# Nanobody variants against a protein adenylyltransferase

Target, a protein adenylyltransferase (possibly one domain): MTLNDATNRAAGDYAAGGSDVRQLIEVADRDPHDAASGVFARTVLLAERGWAPTGDLSELQAIHRALFDGVYGDAGLLRTKDVKDHSTQRDAASDSGDESGRDEDPEAFFPAGLIDTGAMNISTELSEKRNLRNLDRDDFTRGLAKIYDELGYLHPFKGGNAMVLRIFASRLAHDAGWDLDWGLVSRQDYKQAKRLAYTGDISGFEKLFAAIQRPANPTRVFLIAGWDQGPAH

Starting nanobody: QLQLVESGGGLVQAGGSLRLSCTASGSTDYMGWFRQGPGKEREFVAVIFIRRGRTYYVDSVKGRFTISRDNAKNTLYLQMNSLKSEDTAVYYCAAAGVNDDDEFDYWGKGTRVTVSS

The two are predicted to dock like this:
Amino acid sequence: MTLNDATNRAAGDYAAGGSDVRQLIEVADRDPHDAASGVFARTVLLAERGWAPTGDLSELQAIHRALFDGVYGDAGLLRTKDVKDHSTQRDAASDSGDESGRDEDPEAFFPAGLIDTGAMNISTELSEKRNLRNLDRDDFTRGLAKIYDELGYLHPFKGGNAMVLRIFASRLAHDAGWDLDWGLVSRQDYKQAKRLAYTGDISGFEKLFAAIQRPANPTRVFLIAGWDQGPAH
Amino acid sequence: QLQLVESGGGLVQAGGSLRLSCTASGSTDYMGWFRQGPGKEREFVAVIFIRRGRTYYVDSVKGRFTISRDNAKNTLYLQMNSLKSEDTAVYYCAAAGVNDDDEFDYWGKGTRVTVSS
């Protein structure tokens, strides 16, 4: 994630204790065309204030609202149109002449008219698994990969789904005794994990989470960790 | 134009099982089942996303119904177990085509399921 220079300096002042989060937001909002800086400042505010960890669609909506209020007009609102996932398509810079797997048609995300039903299916599954608490490392990794993939496919918002999902996943992991280091995730590894998941194979996400998962430090403030958020969805 | 043909409906006693089938004439992004009970609005039952095989269900049928697909036969199934009188309905197969406007645009004519006490 790339911040403009003023916002990057303001983030440094905030981290050093020289300013509060309102000053960071004020600086970030000076350029309304730089949504990334505005969203970053709001992730810092969200980390300070917290949110209700309900484990369902309302949590995702609350996170989305907190991140995008004042940046986009649809903060906290579900999408109303069906969309396809173009994020796994091979870009021209990576074209090496290997045709295997690169020209797949984009997958449809979950039908917009059924998002409430899909979210309820997923939150029920999560509740039945006790929010992935009290699992050993491998069982937690597998459960997280499954839930993460299901929520990614749900894709409840017009935009910002990947960031909301990473914040939700990090909160779920932290409450279960694990921290996630999203800074270790490359865009290409993430895209490959998604391509595999579209064939029903979540092993890419399992490997991804196994590589970034650490035991939670109980004295560590839960950070959205948030500006090292990994590649866009 | 994609066509969907359902089969497998019938009369069954409560607690019984029934399997519905739906054959699609072409490619789909996702297929599902809806139902309309007497005097009720049509409701979603289950959906399967074709490439990934992922399934979703309305809460009232979860654990009792299983949606599946035979890719070689281009056929969608709904296995209905532990049937209740509330499951009495006309069941419709529905599908989204592979075009950019993915919605449930294609519908079968329906197959009737009656669950007797």

Nothing here is measured; every structure and outcome is a computed prediction.

## Threonine in place of Asp29, lysine in place of Arg51, serine in place of Arg52

Problem: These three nanobody mutations: good idea or bad idea for binding?

Solution: Bad idea; predicted binding drops. In the starting design, our first baseline, the original residues form salt bridges with target Lys84, Glu107 and Asp149, respectively. The variant cannot be placed reliably, so blaming lost charge pairs is an inference.

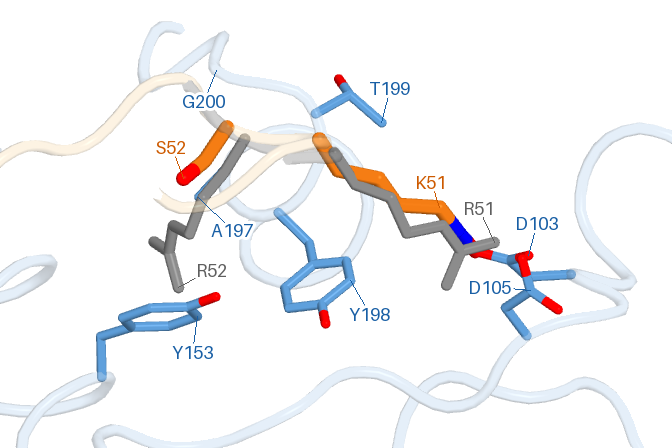
Binder Ser52 and Lys51 with target Asp105 and Tyr198; old side chains are gray, new ones orange and target residues blue. The close-ups each come from a single predicted structure, whose polar contacts are dashed; only those that persist from model to model count as bonds in the text.

## Serine in place of Asp29, isoleucine in place of Arg51, aspartate in place of Glu103

Problem: Do these mutations make the nanobody less effective at binding?

Solution: Yes, far less effective, by prediction. No trustworthy pose emerges, but neutral residues at 29 and 51 cannot keep the salt bridges to target Lys84 and Glu107.

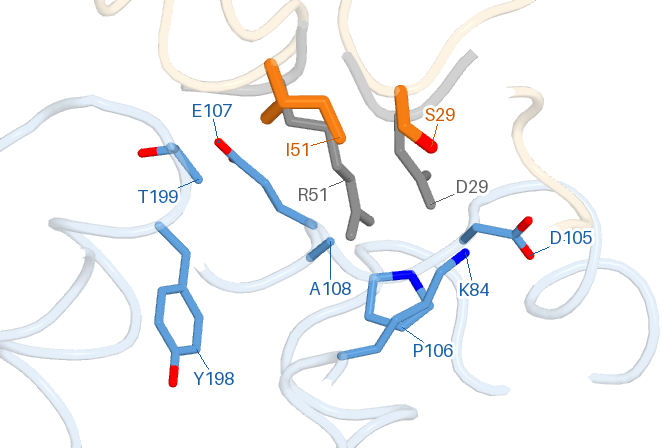
Binder Ile51 and Ser29 with target Lys84 and Glu107.

## Arginine in place of Ala96

Problem: If we put arginine in place of Ala96, do we lose affinity?

Solution: No, predicted affinity rises greatly. Alanine makes no steady contact, whereas the long, positive arginine forms a salt bridge with target Asp82 and rests against Ala108, apparently outweighing repulsion from target Lys84. Binder Glu103 also settles against target Asp82 and Pro111. This becomes the baseline.

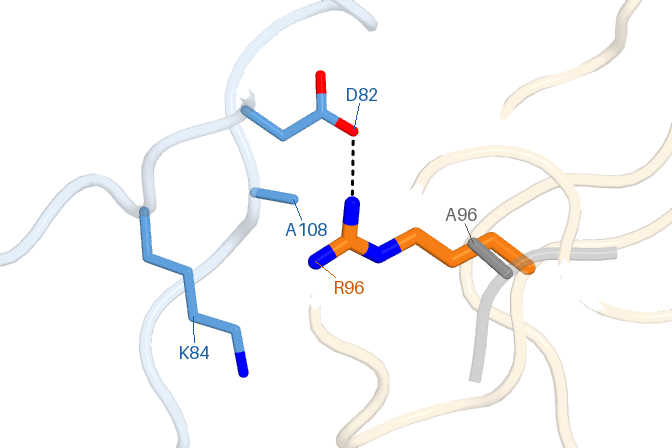
Arginine in place of binder Ala96, with target Asp82, Lys84 and Ala108.

## Histidine in place of Arg51, arginine in place of Tyr56, threonine in place of Glu103

Problem: Is this trio a good idea for binding?

Solution: Bad idea; predicted binding drops sharply. In the baseline, Arg51 pairs with target Glu107, Tyr56 lies against target Phe110, and Glu103 hydrogen-bonds to the backbone of target Gly113. The variant's placement is uncertain, and any of these might be lost.

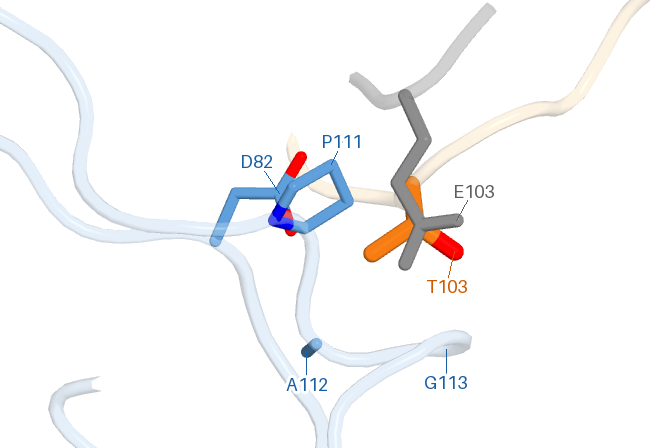
Threonine in place of binder Glu103, with target Asp82, Pro111 and Gly113.

## Glycine in place of Asn99

Problem: Does glycine in place of Asn99 render the binder less effective?

Solution: No, it is predicted to be more effective. Both residues only graze target Lys84 and Asp105, but binder Asp101 gains a salt bridge to that lysine. Perhaps glycine's flexibility lets the loop adjust. Gly99 joins the baseline.

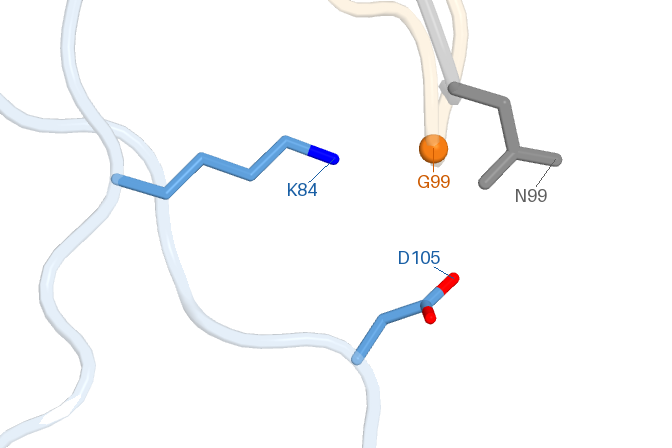
Glycine in place of binder Asn99, with target Lys84 and Asp105.

## Lysine in place of Arg54, methionine in place of Arg96, glutamate in place of Asp100

Problem: If we make these mutations, do we lose affinity?

Solution: Yes, predicted affinity falls steeply. Two mutations conserve charge, while methionine cannot keep Arg96's salt bridge to target Asp82. That suggests a cause, though there is no dependable structure to check.

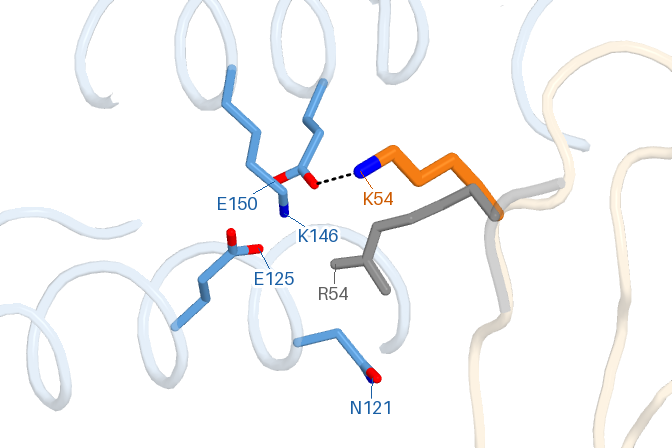
Lysine in place of binder Arg54, with target Lys146 and Glu150.

## Histidine in place of Phe49

Problem: Histidine in place of Phe49: good idea or bad?

Solution: Bad idea; modelled binding drops greatly. Phenylalanine nestles against target Phe110, Pro111 and Tyr153. Histidine hydrogen-bonds to target Glu107 and Tyr153 but loses the Phe110 and Pro111 contacts. Polar bonds seem a poor trade for hydrophobic packing here.

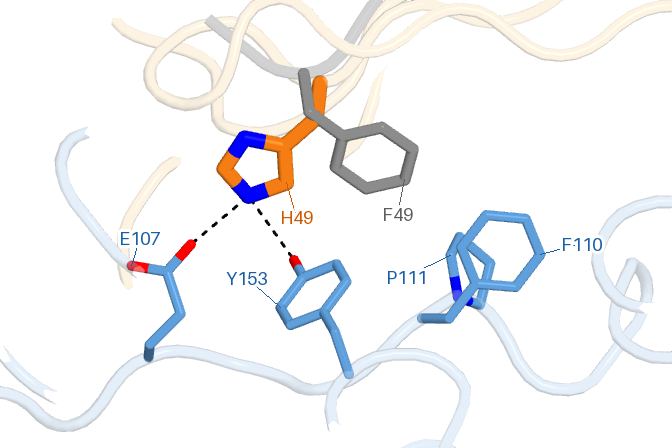
Histidine in place of binder Phe49, with target Glu107, Phe110, Pro111 and Tyr153.

## Asparagine in place of Phe49, lysine in place of Arg51, serine in place of Arg52

Problem: Does this combination make the binder less effective?

Solution: Yes, much less, in the prediction. The complex is unresolved, but asparagine lacks Phe49's ring, and serine cannot reproduce Arg52's salt bridge to target Asp149. Both losses plausibly contribute.

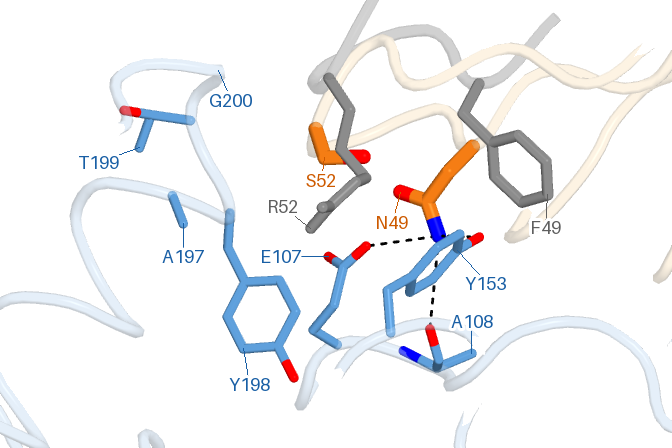
Binder Ser52 and Asn49 with target Tyr153 and Tyr198.

## Lysine in place of Arg51, isoleucine in place of Asp101, aspartate in place of Glu103

Problem: Do these mutations cost us affinity?

Solution: Yes, computed affinity falls. Lys51 keeps the salt bridge to target Glu107. However, Ile101 loses the one to target Lys84, and the shorter Asp103 keeps its hydrogen bonds but no longer packs against target Asp82. Their effects cannot be separated.

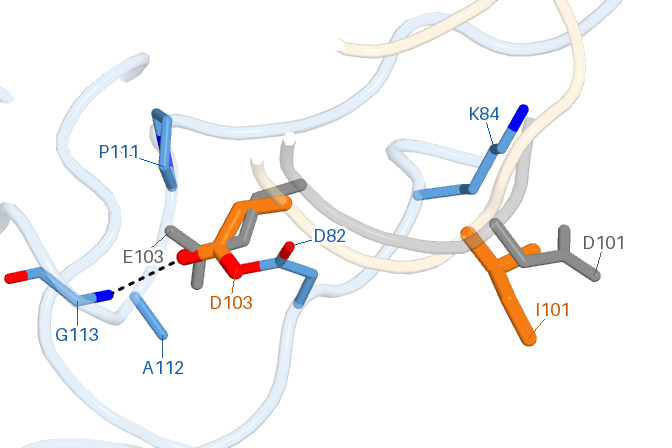
Binder Asp103 and Ile101 with target Asp82 and Lys84.

## Tyrosine in place of Glu103, isoleucine in place of Phe104

Problem: How about this pair: good idea or bad?

Solution: Bad idea; predicted binding weakens greatly. Tyr103 lies against target Pro111, Gly113 and Leu114 but loses glutamate's hydrogen bond to the Gly113 backbone. Ile104 gives up phenylalanine's contact with target Leu114. Either loss could outweigh the new packing.

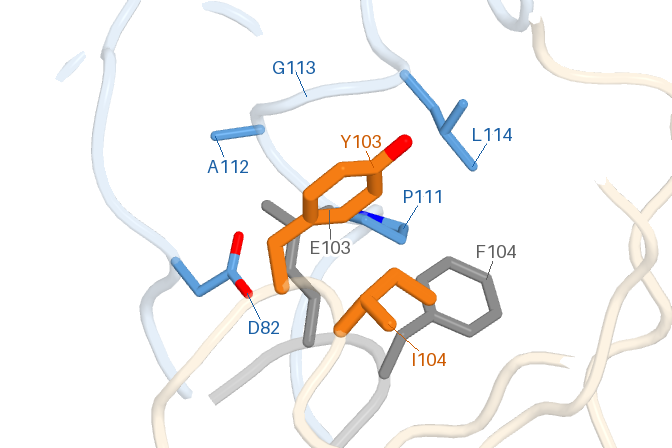
Binder Tyr103 and Ile104 with target Gly113 and Leu114.

## Lysine in place of Arg51, tyrosine in place of Arg52, glutamate in place of Arg54

Problem: Does replacing these arginines render the binder less effective?

Solution: Yes, it is expected to be far less effective. No reliable pose is found. Removing positive charge and adding an acid near target Asp149 and Glu150 probably suits that acidic patch poorly.

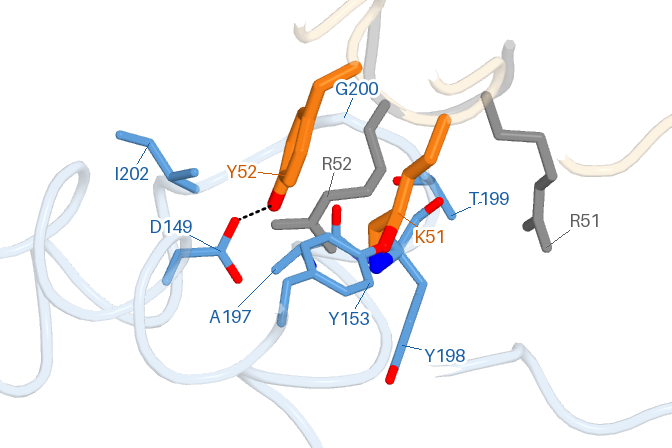
Binder Tyr52 and Lys51 with target Asp149, Tyr153 and Tyr198.

## Lysine in place of Gly53, serine in place of Asp101, lysine in place of Asp102

Problem: If we make these three, do we lose affinity?

Solution: No, we gain predicted affinity. Lys53 brushes target Thr199, and binder Arg51 gains a backbone hydrogen bond with target Gly200. Yet binder positions 96 and 101 lose their salt bridges, so the contacts do not readily explain the gain. Added positive charge may suit this acidic target. All three enter the baseline.

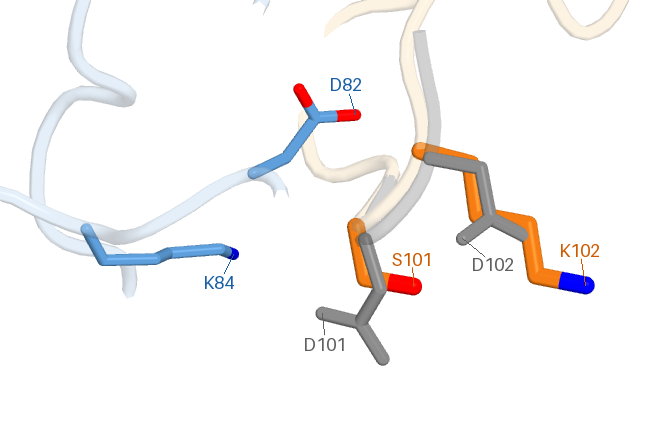
Binder Ser101 and Lys102 with target Asp82 and Lys84.

## Serine in place of Arg54 and of Asp100

Problem: Two serines: good idea or bad for binding?

Solution: Good idea; predicted affinity rises. Ser54 gives up salt bridges to target Asp149 and Glu150 but avoids the like charge of target Lys146. Ser100 makes a backbone hydrogen bond to target Lys84, which aspartate only grazes, and binder Arg96 regains its bridge to target Asp82. Either mutation may be responsible, and both are carried forward.

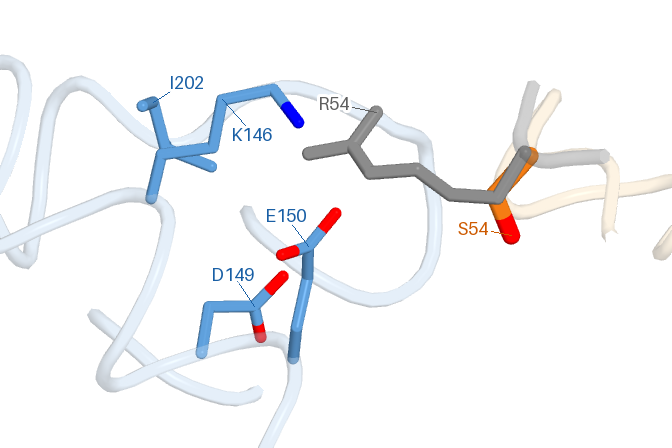
Serine in place of binder Arg54, with target Lys146, Asp149 and Glu150.

## Histidine in place of Arg51, tryptophan in place of Arg52, leucine in place of Phe104

Problem: Is this variant a less effective binder?

Solution: Yes, far less effective, as modelled. Its pose is uncertain, but it probably sacrifices the arginines' bridges to target Glu107 and Asp149, and perhaps Phe104's fit against target Pro111 and Leu114.

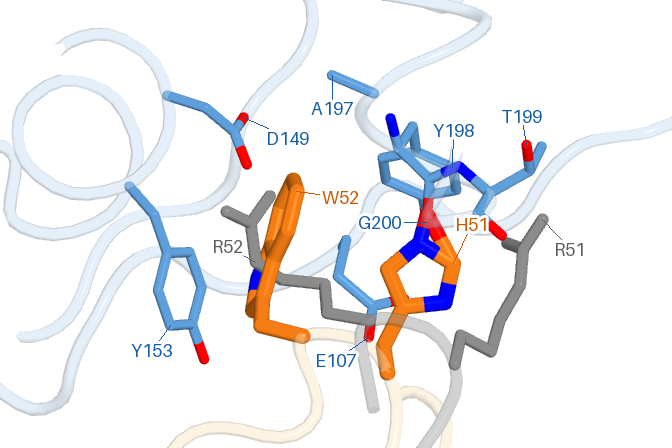
Binder Trp52 and His51 with target Glu107 and Asp149.

## Leucine in place of Tyr56

Problem: If we put leucine in place of Tyr56, do we lose affinity?

Solution: No, predicted affinity is about the same. Leucine keeps tyrosine's contacts with target Phe110, Gly118 and Asn121 and adds Thr117, while binder Tyr57 loses its backbone hydrogen bond to target Asn121. Hydrophobic bulk seems sufficient. The baseline keeps Tyr56.

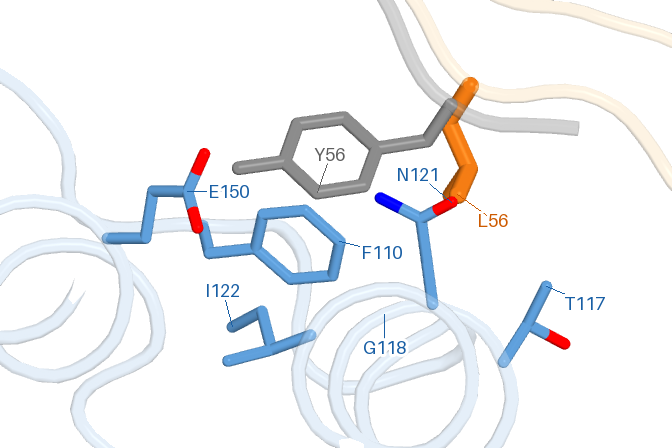
Leucine in place of binder Tyr56, with target Phe110, Thr117, Gly118 and Asn121.

## Threonine in place of Arg52, serine in place of Glu103

Problem: These two smaller side chains: good idea or bad?

Solution: Bad idea; predicted binding plunges. There is no convincing pose, but threonine cannot form a salt bridge with target Asp149, and serine may be too short for glutamate's hydrogen bonds to the backbone of target Ala112 and Gly113.

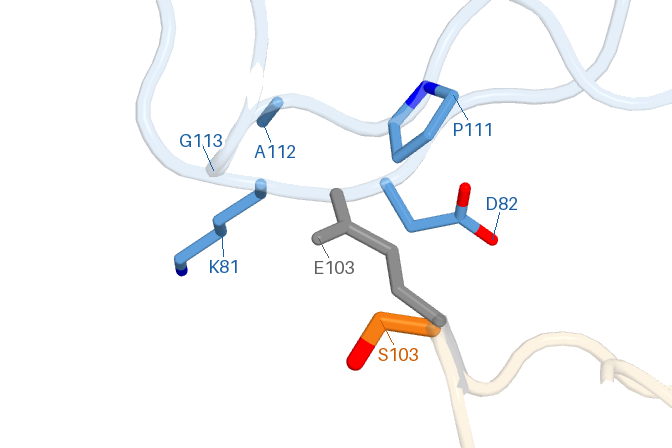
Serine in place of binder Glu103, laid onto the baseline's pose, with target Asp82, Ala112 and Gly113.

## What this target wants from a binder

The best design carries Lys53, Ser54, Arg96, Gly99, Ser100, Ser101 and Lys102. It is predicted to bind far better than the start, through a confidently modelled interface.

Final nanobody: QLQLVESGGGLVQAGGSLRLSCTASGSTDYMGWFRQGPGKEREFVAVIFIRRKSTYYVDSVKGRFTISRDNAKNTLYLQMNSLKSEDTAVYYCAARGVGSSKEFDYWGKGTRVTVSS

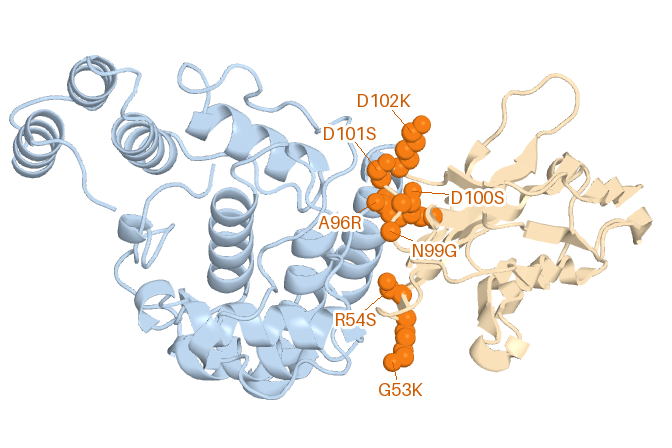
The final complex, with the target pale blue, the binder pale orange and side chains that differ from the start as orange spheres.

The predictions favor long, positive side chains facing target acids: binder Arg96 with Asp82, Arg51 with Glu107, and Arg52 with Asp149. Of these, only Arg96 is tested alone.

They also favor hydrophobic packing: binder Phe49 against target Phe110, Pro111 and Tyr153, binder Phe44 and Phe104 against target Leu114, and tyrosine or leucine at binder position 56. Binder Glu103 supplies hydrogen bonds to the target backbone, and glycine suits position 99. The new serines and lysines are supported only in combination.

The predictions argue against a polar residue at binder position 49, and against combinations that strip positive charge from 51, 52 or 96 or replace Glu103 or Phe104.